# A minibinder against a NifU-domain protein

The starting design was a 67-residue minibinder that rested its second and third helices, and the loop joining them, against a NIF system FeS cluster assembly NifU N-terminal domain-containing protein from Fundidesulfovibrio.

Target sequence: MVMQSDASGPELKPLDAFTSRVVYGSTFCKRPIDLQILIRNDTVEDVGGAVECPYSRQWLAALIQAAKGKDLDAAWSISGDDLRAGITPPEQSGDCVDCDTYVVAAFRLALRKFEKGL

Starting binder: RFNFAGLSRDQKRAAMQRESDRLVLRAGGSEGVRMIMNRAIEMALNGEDGDEFFLLIYQEVARRIAA

In silico complex, binder last:
């Protein structure tokens, strides 16, 4: 089980309190991305969530590292390239290609949900 | 510019599939792009604001193809 690399980054865990949450699923792998953000004073204070896919989990950990402490304009600008610069990409397998794309999209929509007041 | 407003779920799937097919063609028939976009369609249809989710994925994949 040494092929898992989740010990090398911030722990992805559910937040006790959050401002915005999104969930996106796939019938292909049935491993939804559940993403939570806590926003205070126009700043991403914390990011959390749950995902069972080890590949998406690594991208979520990279997102936490990139987003925490950013104001909302800076947070919105975080791209998959920014995440790729921050970690060694996980070994690709099957349906888990370019999972950073889905994670960034989910994060941006969580931010948009806050902007809409939803 | 995608506008899926007012479409049924089946109509949205078909429209998203058409845009995905165009993107795969731009990528030279890439199987990787096809797999990314097929999963994105399913995730969009099973999430809040699925239209915007699909758009964000489409734009990022298009950017990577152009690079």
């Amino acid at each position: 089980m040494v092929m898992q690399s989740d010990a090398s980054g911030p722990e992805l865990k559910p937040l006790d309190a959050f401002t915005s949450r999104v969930v996106y699923g796939s019938t292909f792998c049935k491993r939804p991305i559940d993403l939570q953000i806590l926003i205070r004073n126009d700043t991403v204070e914390d990011v959390g969530g749950a995902v069972e896919c080890p590949y998406s989990r690594q991208w979520l950990a990279a997102l936490i590292q990139a987003a925490k402490g950013k104001d909302l304009d800076a947070a919105w600008s975080i791209s998959g390239d920014d995440l790729r610069a921050g970690i060694t990409p996980p070994e690709q397998s099957g349906d888990c290609v370019d999972c950073d794309t889905y994670v960034v999209a989910a994060f941006r929509l969580a931010l948009r949900k806050f902007e809409k007041g939803l | 510019r995608f506008n899926f407003a007012g479409l049924s779920r089946d109509q949205k799937r078909a429209a998203m599939q058409r845009e995905s097919d165009r993107l795969v063609l731009r990528a030279g028939g890439s199987e990787g792009v096809r797999m990314i976009m097929n999963r994105a369609i399913e995730m969009a249809l099973n999430g809040e604001d699925g239209d915007e989710f699909f758009l964000l994925i489409y734009q990022e994949v298009a950017r990577r193809i152009a690079a």

Binder helix 2 lay against target Tyr102 and the loop spanning Gly25 to Phe28, while the connecting loop met target Tyr24. Helix 3 covered target Ala105 and Leu109 with nonpolar side chains and formed salt bridges to Arg112, Asp81 and Asp100.

All structures and binding outcomes here were predicted by computation, and none was measured. Each step altered the working design, meaning the best variant up to that point.

## Helix 2 and the surface around target Tyr24

The first step combined Arg39Lys and Ala40Asp in helix 2. Binder Arg39 had rested on target Phe28 and Tyr102, while Ala40 had only grazed Tyr102. The pair ranked worse than the start. Lys39 kept that packing and added a hydrogen bond to the backbone of target Asp95, and Asp40 found no lasting partner. These contacts did not explain the decline.

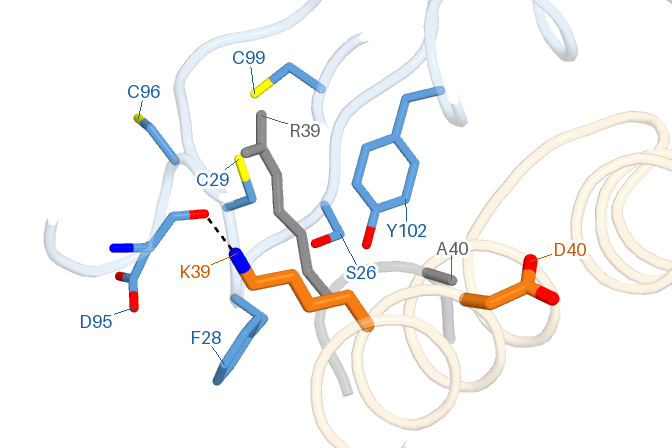
Arg39Lys and Ala40Asp near target Phe28, Asp95 and Tyr102, with old side chains gray, new ones orange and target residues blue. In every panel, a dashed line is a polar contact in that particular model; the text counts only contacts that most of the models share.

Glu48Ile replaced a binder loop residue that had made a backbone hydrogen bond to target Tyr24 and a salt bridge with Lys113. The modelled interaction got far weaker, and the binder could not be placed reliably. The loop may have been ill suited to a branched, nonpolar side chain here.

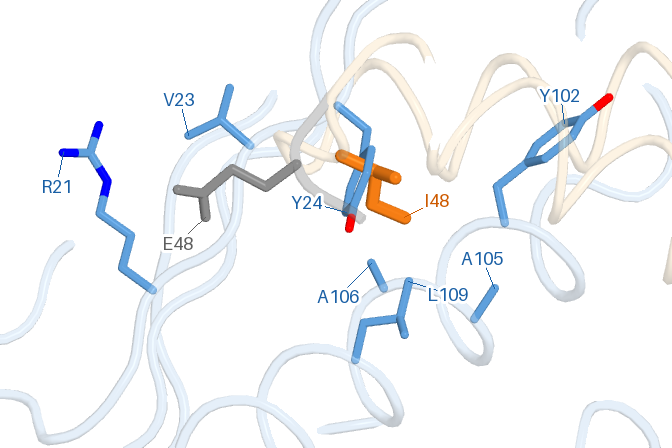
Glu48Ile laid onto the earlier design's pose, near target Val23, Tyr24 and Leu109.

Next came Ile36Met with Arg39Met. Both original residues had leaned on target Tyr102, with Ile36 also touching Asp98 and Arg39 touching Phe28. The variant was inferior by the score. Met36 exchanged target Asp98 for Thr101, and Met39 added Ser26. Flexible methionines may have fitted less firmly, though neither swap was tested alone.

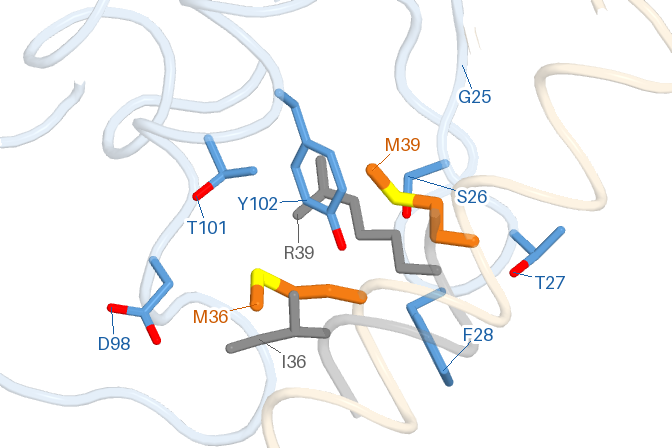
Ile36Met and Arg39Met beside target Phe28, Asp98, Thr101 and Tyr102.

In helix 3, Phe53Lys replaced a ring that had sat against target Tyr24 and Ala105. This was predicted to impair binding severely, and no dependable arrangement of the complex emerged. A likely cause was the cost of stripping water from a charged group to bury it against a nonpolar surface.

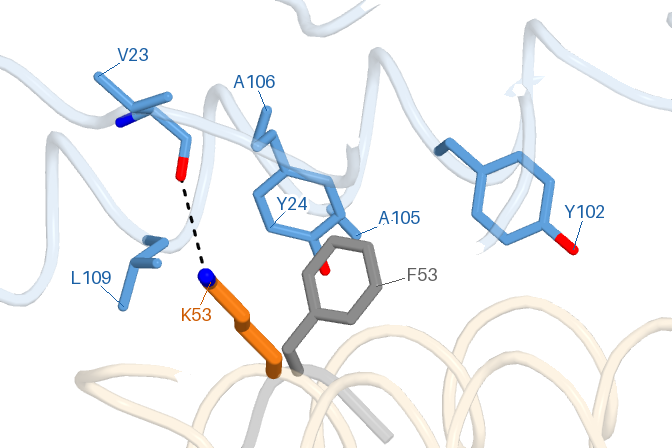
Phe53Lys among target Tyr24, Ala105, Ala106 and Leu109.

Arg39Asn shortened the binder side chain that had lain across target Phe28 and Tyr102. It ranked better and became the working design. Asn39 still touched Tyr102 and now hydrogen-bonded to it and to target Thr27, suggesting that a compact, neutral amide suited this polar edge. Elsewhere, binder Phe53 reached target Ala106 and Arg63 reached Ser79, while Glu48 lost its salt bridge and Ile57 left target Thr101.

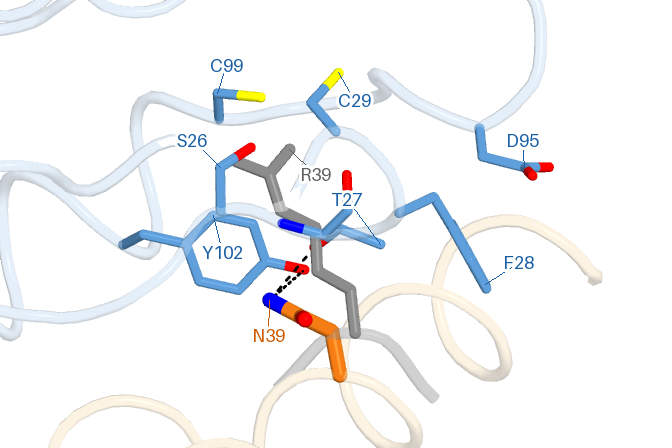
Arg39Asn next to target Thr27, Phe28 and Tyr102.

## The face over target Thr101 to Leu109

Glu60Tyr altered a binder residue that had hydrogen-bonded to the backbone of target Gly80, touched Thr101 and Val104, and paired with Arg108. The result was expected to be a weaker binder. Tyr60 retained only the Thr101 contact, and the connecting loop shifted its contacts, with binder Glu48 replacing Asp49 as the partner of target Lys113. The site probably favored a carboxylate, which could both accept a hydrogen bond and offset the arginine's charge.

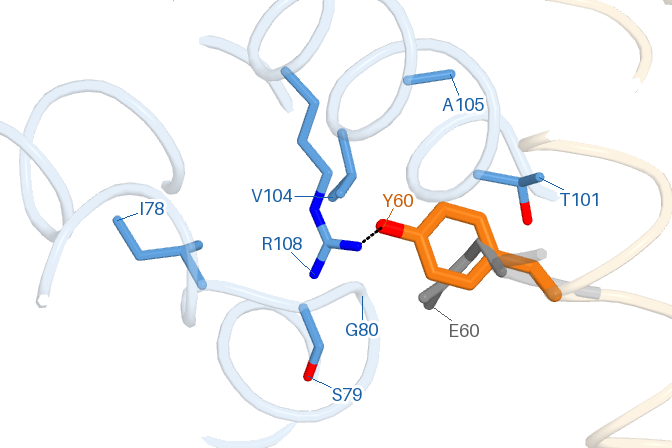
Glu60Tyr with target Gly80, Thr101, Val104 and Arg108.

Asn39Phe put a ring in place of the amide bonded to target Thr27 and Tyr102. The modelled interaction got weaker. Phe39 touched Tyr102 but made neither hydrogen bond, and binder Met43 lost contact with target Ser26. This supported the inference that small size and polarity served position 39 better than nonpolar bulk.

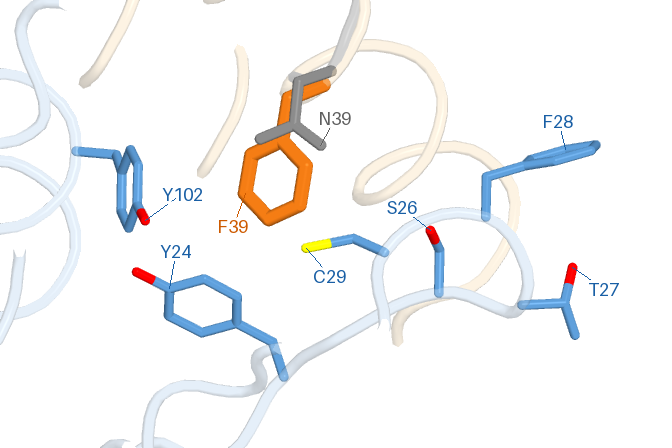
Asn39Phe near target Ser26, Thr27 and Tyr102.

Phe53Glu returned to the binder ring, which by then covered target Tyr24, Ala105, Ala106 and Leu109. The variant ranked far worse, with no trustworthy placement. Both positive and negative replacements had now fared badly, so this patch appeared to need a hydrophobic partner.

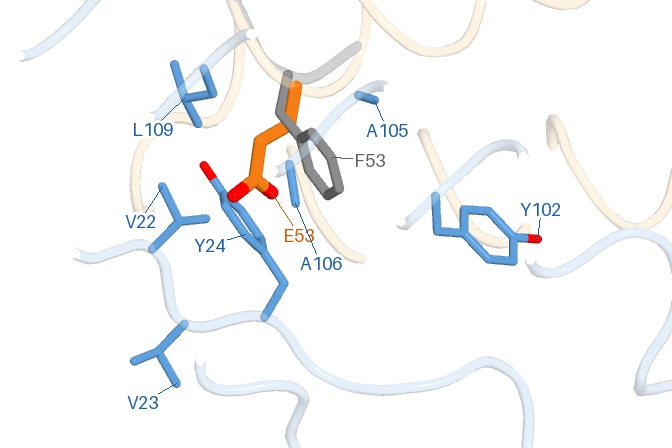
Phe53Glu laid onto the earlier design's pose, among target Tyr24, Ala105, Ala106 and Leu109.

## Along helix 3

The next step joined Ile57Val with Ala67Gln. Binder Ile57 had contacted target Tyr102 and Ala105, whereas the terminal Ala67 had no stable partner. Together the swaps were predicted to improve binding, and both were carried forward. Val57 stayed on Tyr102, and Gln67 hydrogen-bonded to target Asp81. Binder Phe53 gained target Tyr102 and lost Leu109, and Glu48 regained its backbone bond to Tyr24. The benefit could have come from the new terminal bond, from repacking around the smaller valine, or from both.

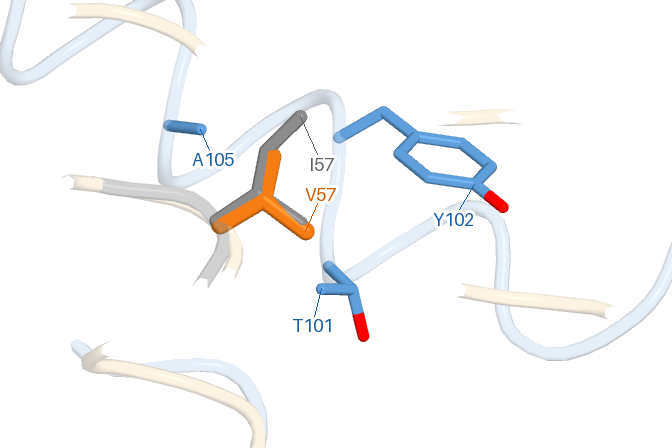
Ile57Val beside target Thr101, Tyr102 and Ala105.

Glu52Tyr was tried with Gln67Asn. Binder Glu52 had lain against target Leu109 and formed a salt bridge with Arg112, and Gln67 had bonded to Asp81. This variant was far inferior by the score, and its position on the target was too uncertain to assign contacts. Removing the charge opposite Arg112 or shortening the terminal amide might each have contributed.

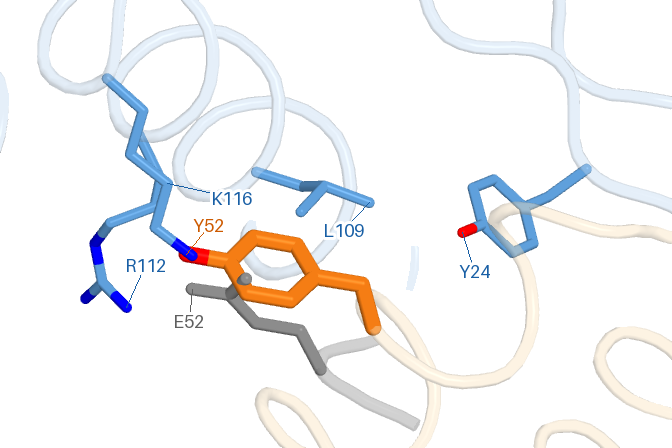
Glu52Tyr laid onto the earlier design's pose, near target Leu109, Arg112 and Lys116.

Val61Tyr and Arg64Tyr followed. Binder Val61 had scarcely reached target Thr101, while Arg64 had paired with Asp100 despite lying near the like charge of target Arg84. The modelled interaction became much weaker. Tyr61 touched and hydrogen-bonded to target Asp98, but Tyr64 only brushed Asp81, and binder Gln67 lost its bond there. The new contacts apparently could not make up for the lost polar ones, although the two swaps were not separated.

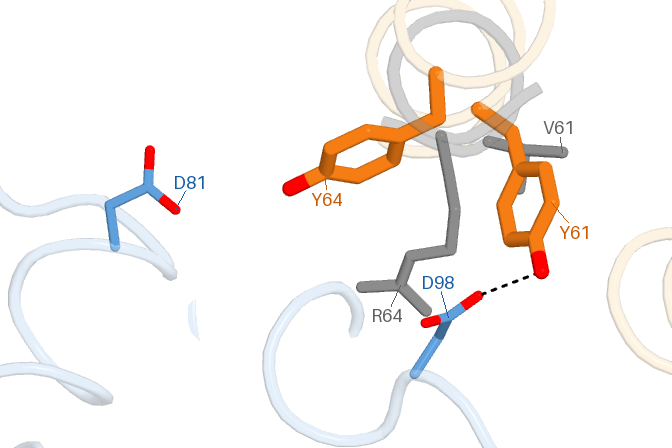
Val61Tyr and Arg64Tyr near target Asp81 and Asp98, with the old binder laid onto the new pose.

## The connecting loop and the far end of helix 3

Gly47Met added a side chain where the binder loop had made only glancing contact with target Tyr24. It was superior by the score and entered the working design. Met47 settled against Tyr24, while binder Met43 lost its contact with that residue and Glu48 and Asp49 lost their backbone bonds to it. Methionine sits well on aromatic rings, and that packing plausibly outweighed the losses.

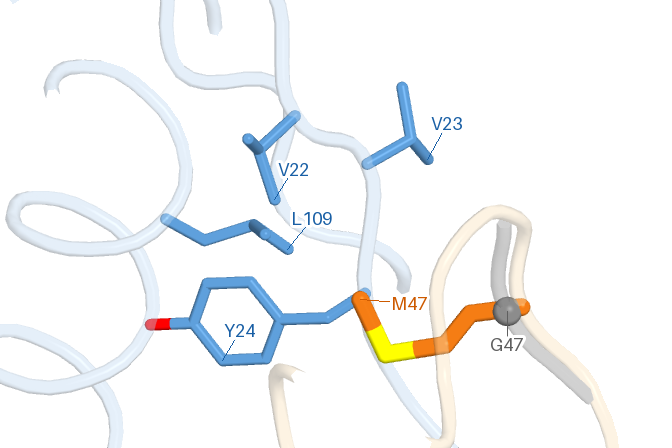
Gly47Met alongside target Val22, Val23, Tyr24 and Leu109.

Glu60His and Arg64Trp were then made together. Binder Glu60 had engaged target Gly80, Thr101 and Arg108, and Arg64 had bonded to Asp100 and Thr101. The pair was expected to give a far weaker binder, and no convincing bound arrangement was found. As in the earlier steps at these positions, rings seemed to be poor substitutes for complementary charges.

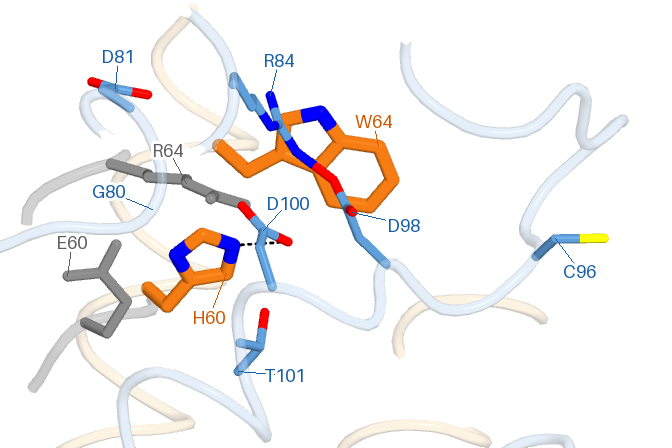
Glu60His and Arg64Trp near target Gly80, Arg84, Asp100 and Thr101.

## Helix 2 beside target Tyr102

Ile36Tyr enlarged a binder residue that had touched target Asp98 and Tyr102 and made a backbone hydrogen bond to the latter. The swap ranked worse. Tyr36 kept those contacts and added hydrogen bonding and contact with target Thr101, but binder Asn39 lost the bond it had by then formed to the backbone of target Asp95. The larger ring may have disturbed its neighbor's fit.

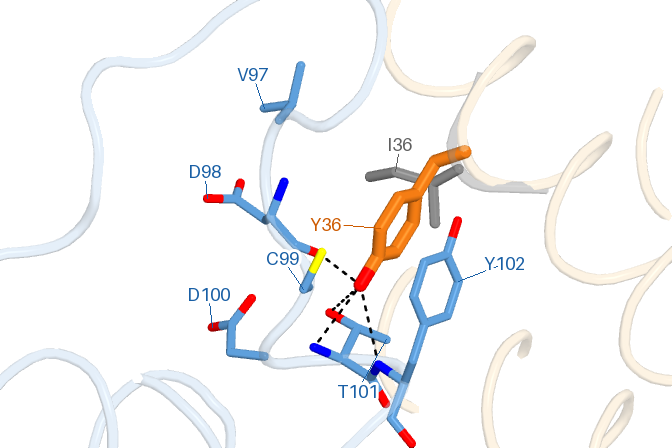
Ile36Tyr with target Asp98, Thr101 and Tyr102.

Ile36His, at the same site over target Asp98 and Tyr102, was paired with Glu42His, where the glutamate had just skimmed target Phe28. Predicted binding was essentially unchanged. His36 added contact with target Val97 and hydrogen bonds to Thr101 and Tyr102, while His42 had no consistent partner. Binder Asn39 switched from target Asp95 to Thr27, and Arg64 lost its bond to Thr101, so gains and losses may have cancelled.

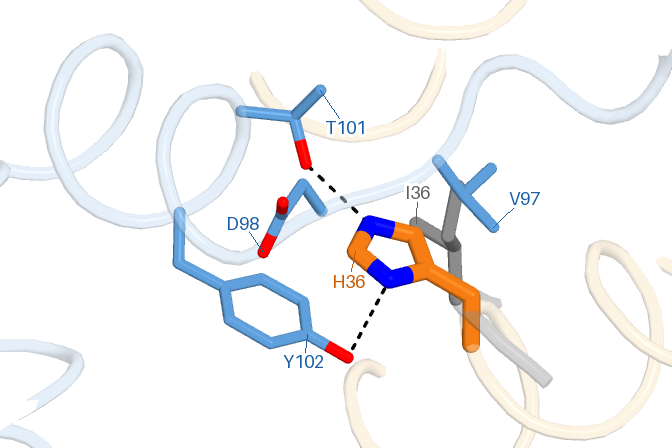
Ile36His beside target Val97, Asp98, Thr101 and Tyr102.

Met43Tyr changed a binder residue lying over target Gly25, Ser26 and Tyr102. It ranked about level with the working design, which was retained. Tyr43 preserved those contacts and also reached target Tyr24, suggesting that there was room for a ring but little to gain from one.

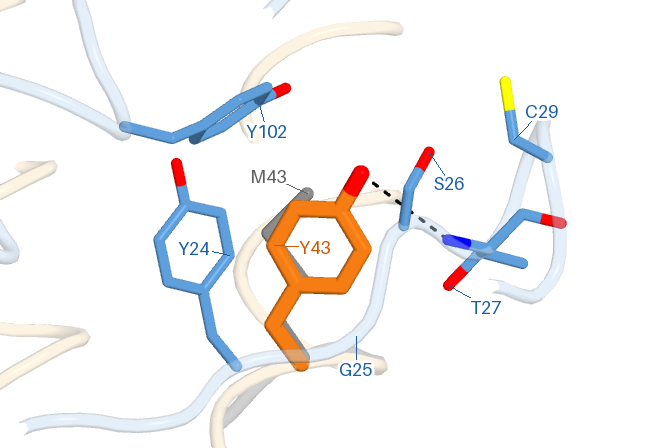
Met43Tyr against target Tyr24, Gly25, Ser26 and Tyr102.

## The whole interface

The best design carried Arg39Asn, Gly47Met, Ile57Val and Ala67Gln. It ranked far better than the start, and its interface was predicted with confidence.

Final binder: RFNFAGLSRDQKRAAMQRESDRLVLRAGGSEGVRMIMNNAIEMALNMEDGDEFFLLVYQEVARRIAQ

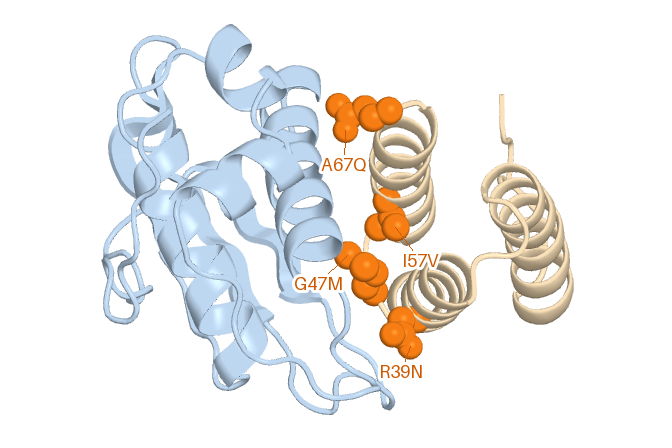
The final complex, with the target pale blue, the binder pale orange and side chains that differ from the start shown as orange spheres.

The predictions favored a hydrophobic center, with binder Phe53, Leu56 and Val57 covering the target surface around Tyr102, Ala105 and Leu109, and Met47 resting on target Tyr24. On helix 2 they favored isoleucine at 36 and a small polar amide at 39. Histidine at 36 was tolerated in a paired swap, and either methionine or tyrosine served at 43.

Around that center, the preferred designs kept complementary charges: binder Asp49, Glu52 and Glu60 opposite target Lys113, Arg112 and Arg108, and binder Arg63 and Arg64 opposite target Asp81 and Asp100. Binder Gln67, favored together with Val57, added a hydrogen bond at the edge. The predictions argued against charge at 53, isoleucine at 48, large rings at 36 or 39, and variants that traded the salt bridges of helix 3 for aromatic side chains.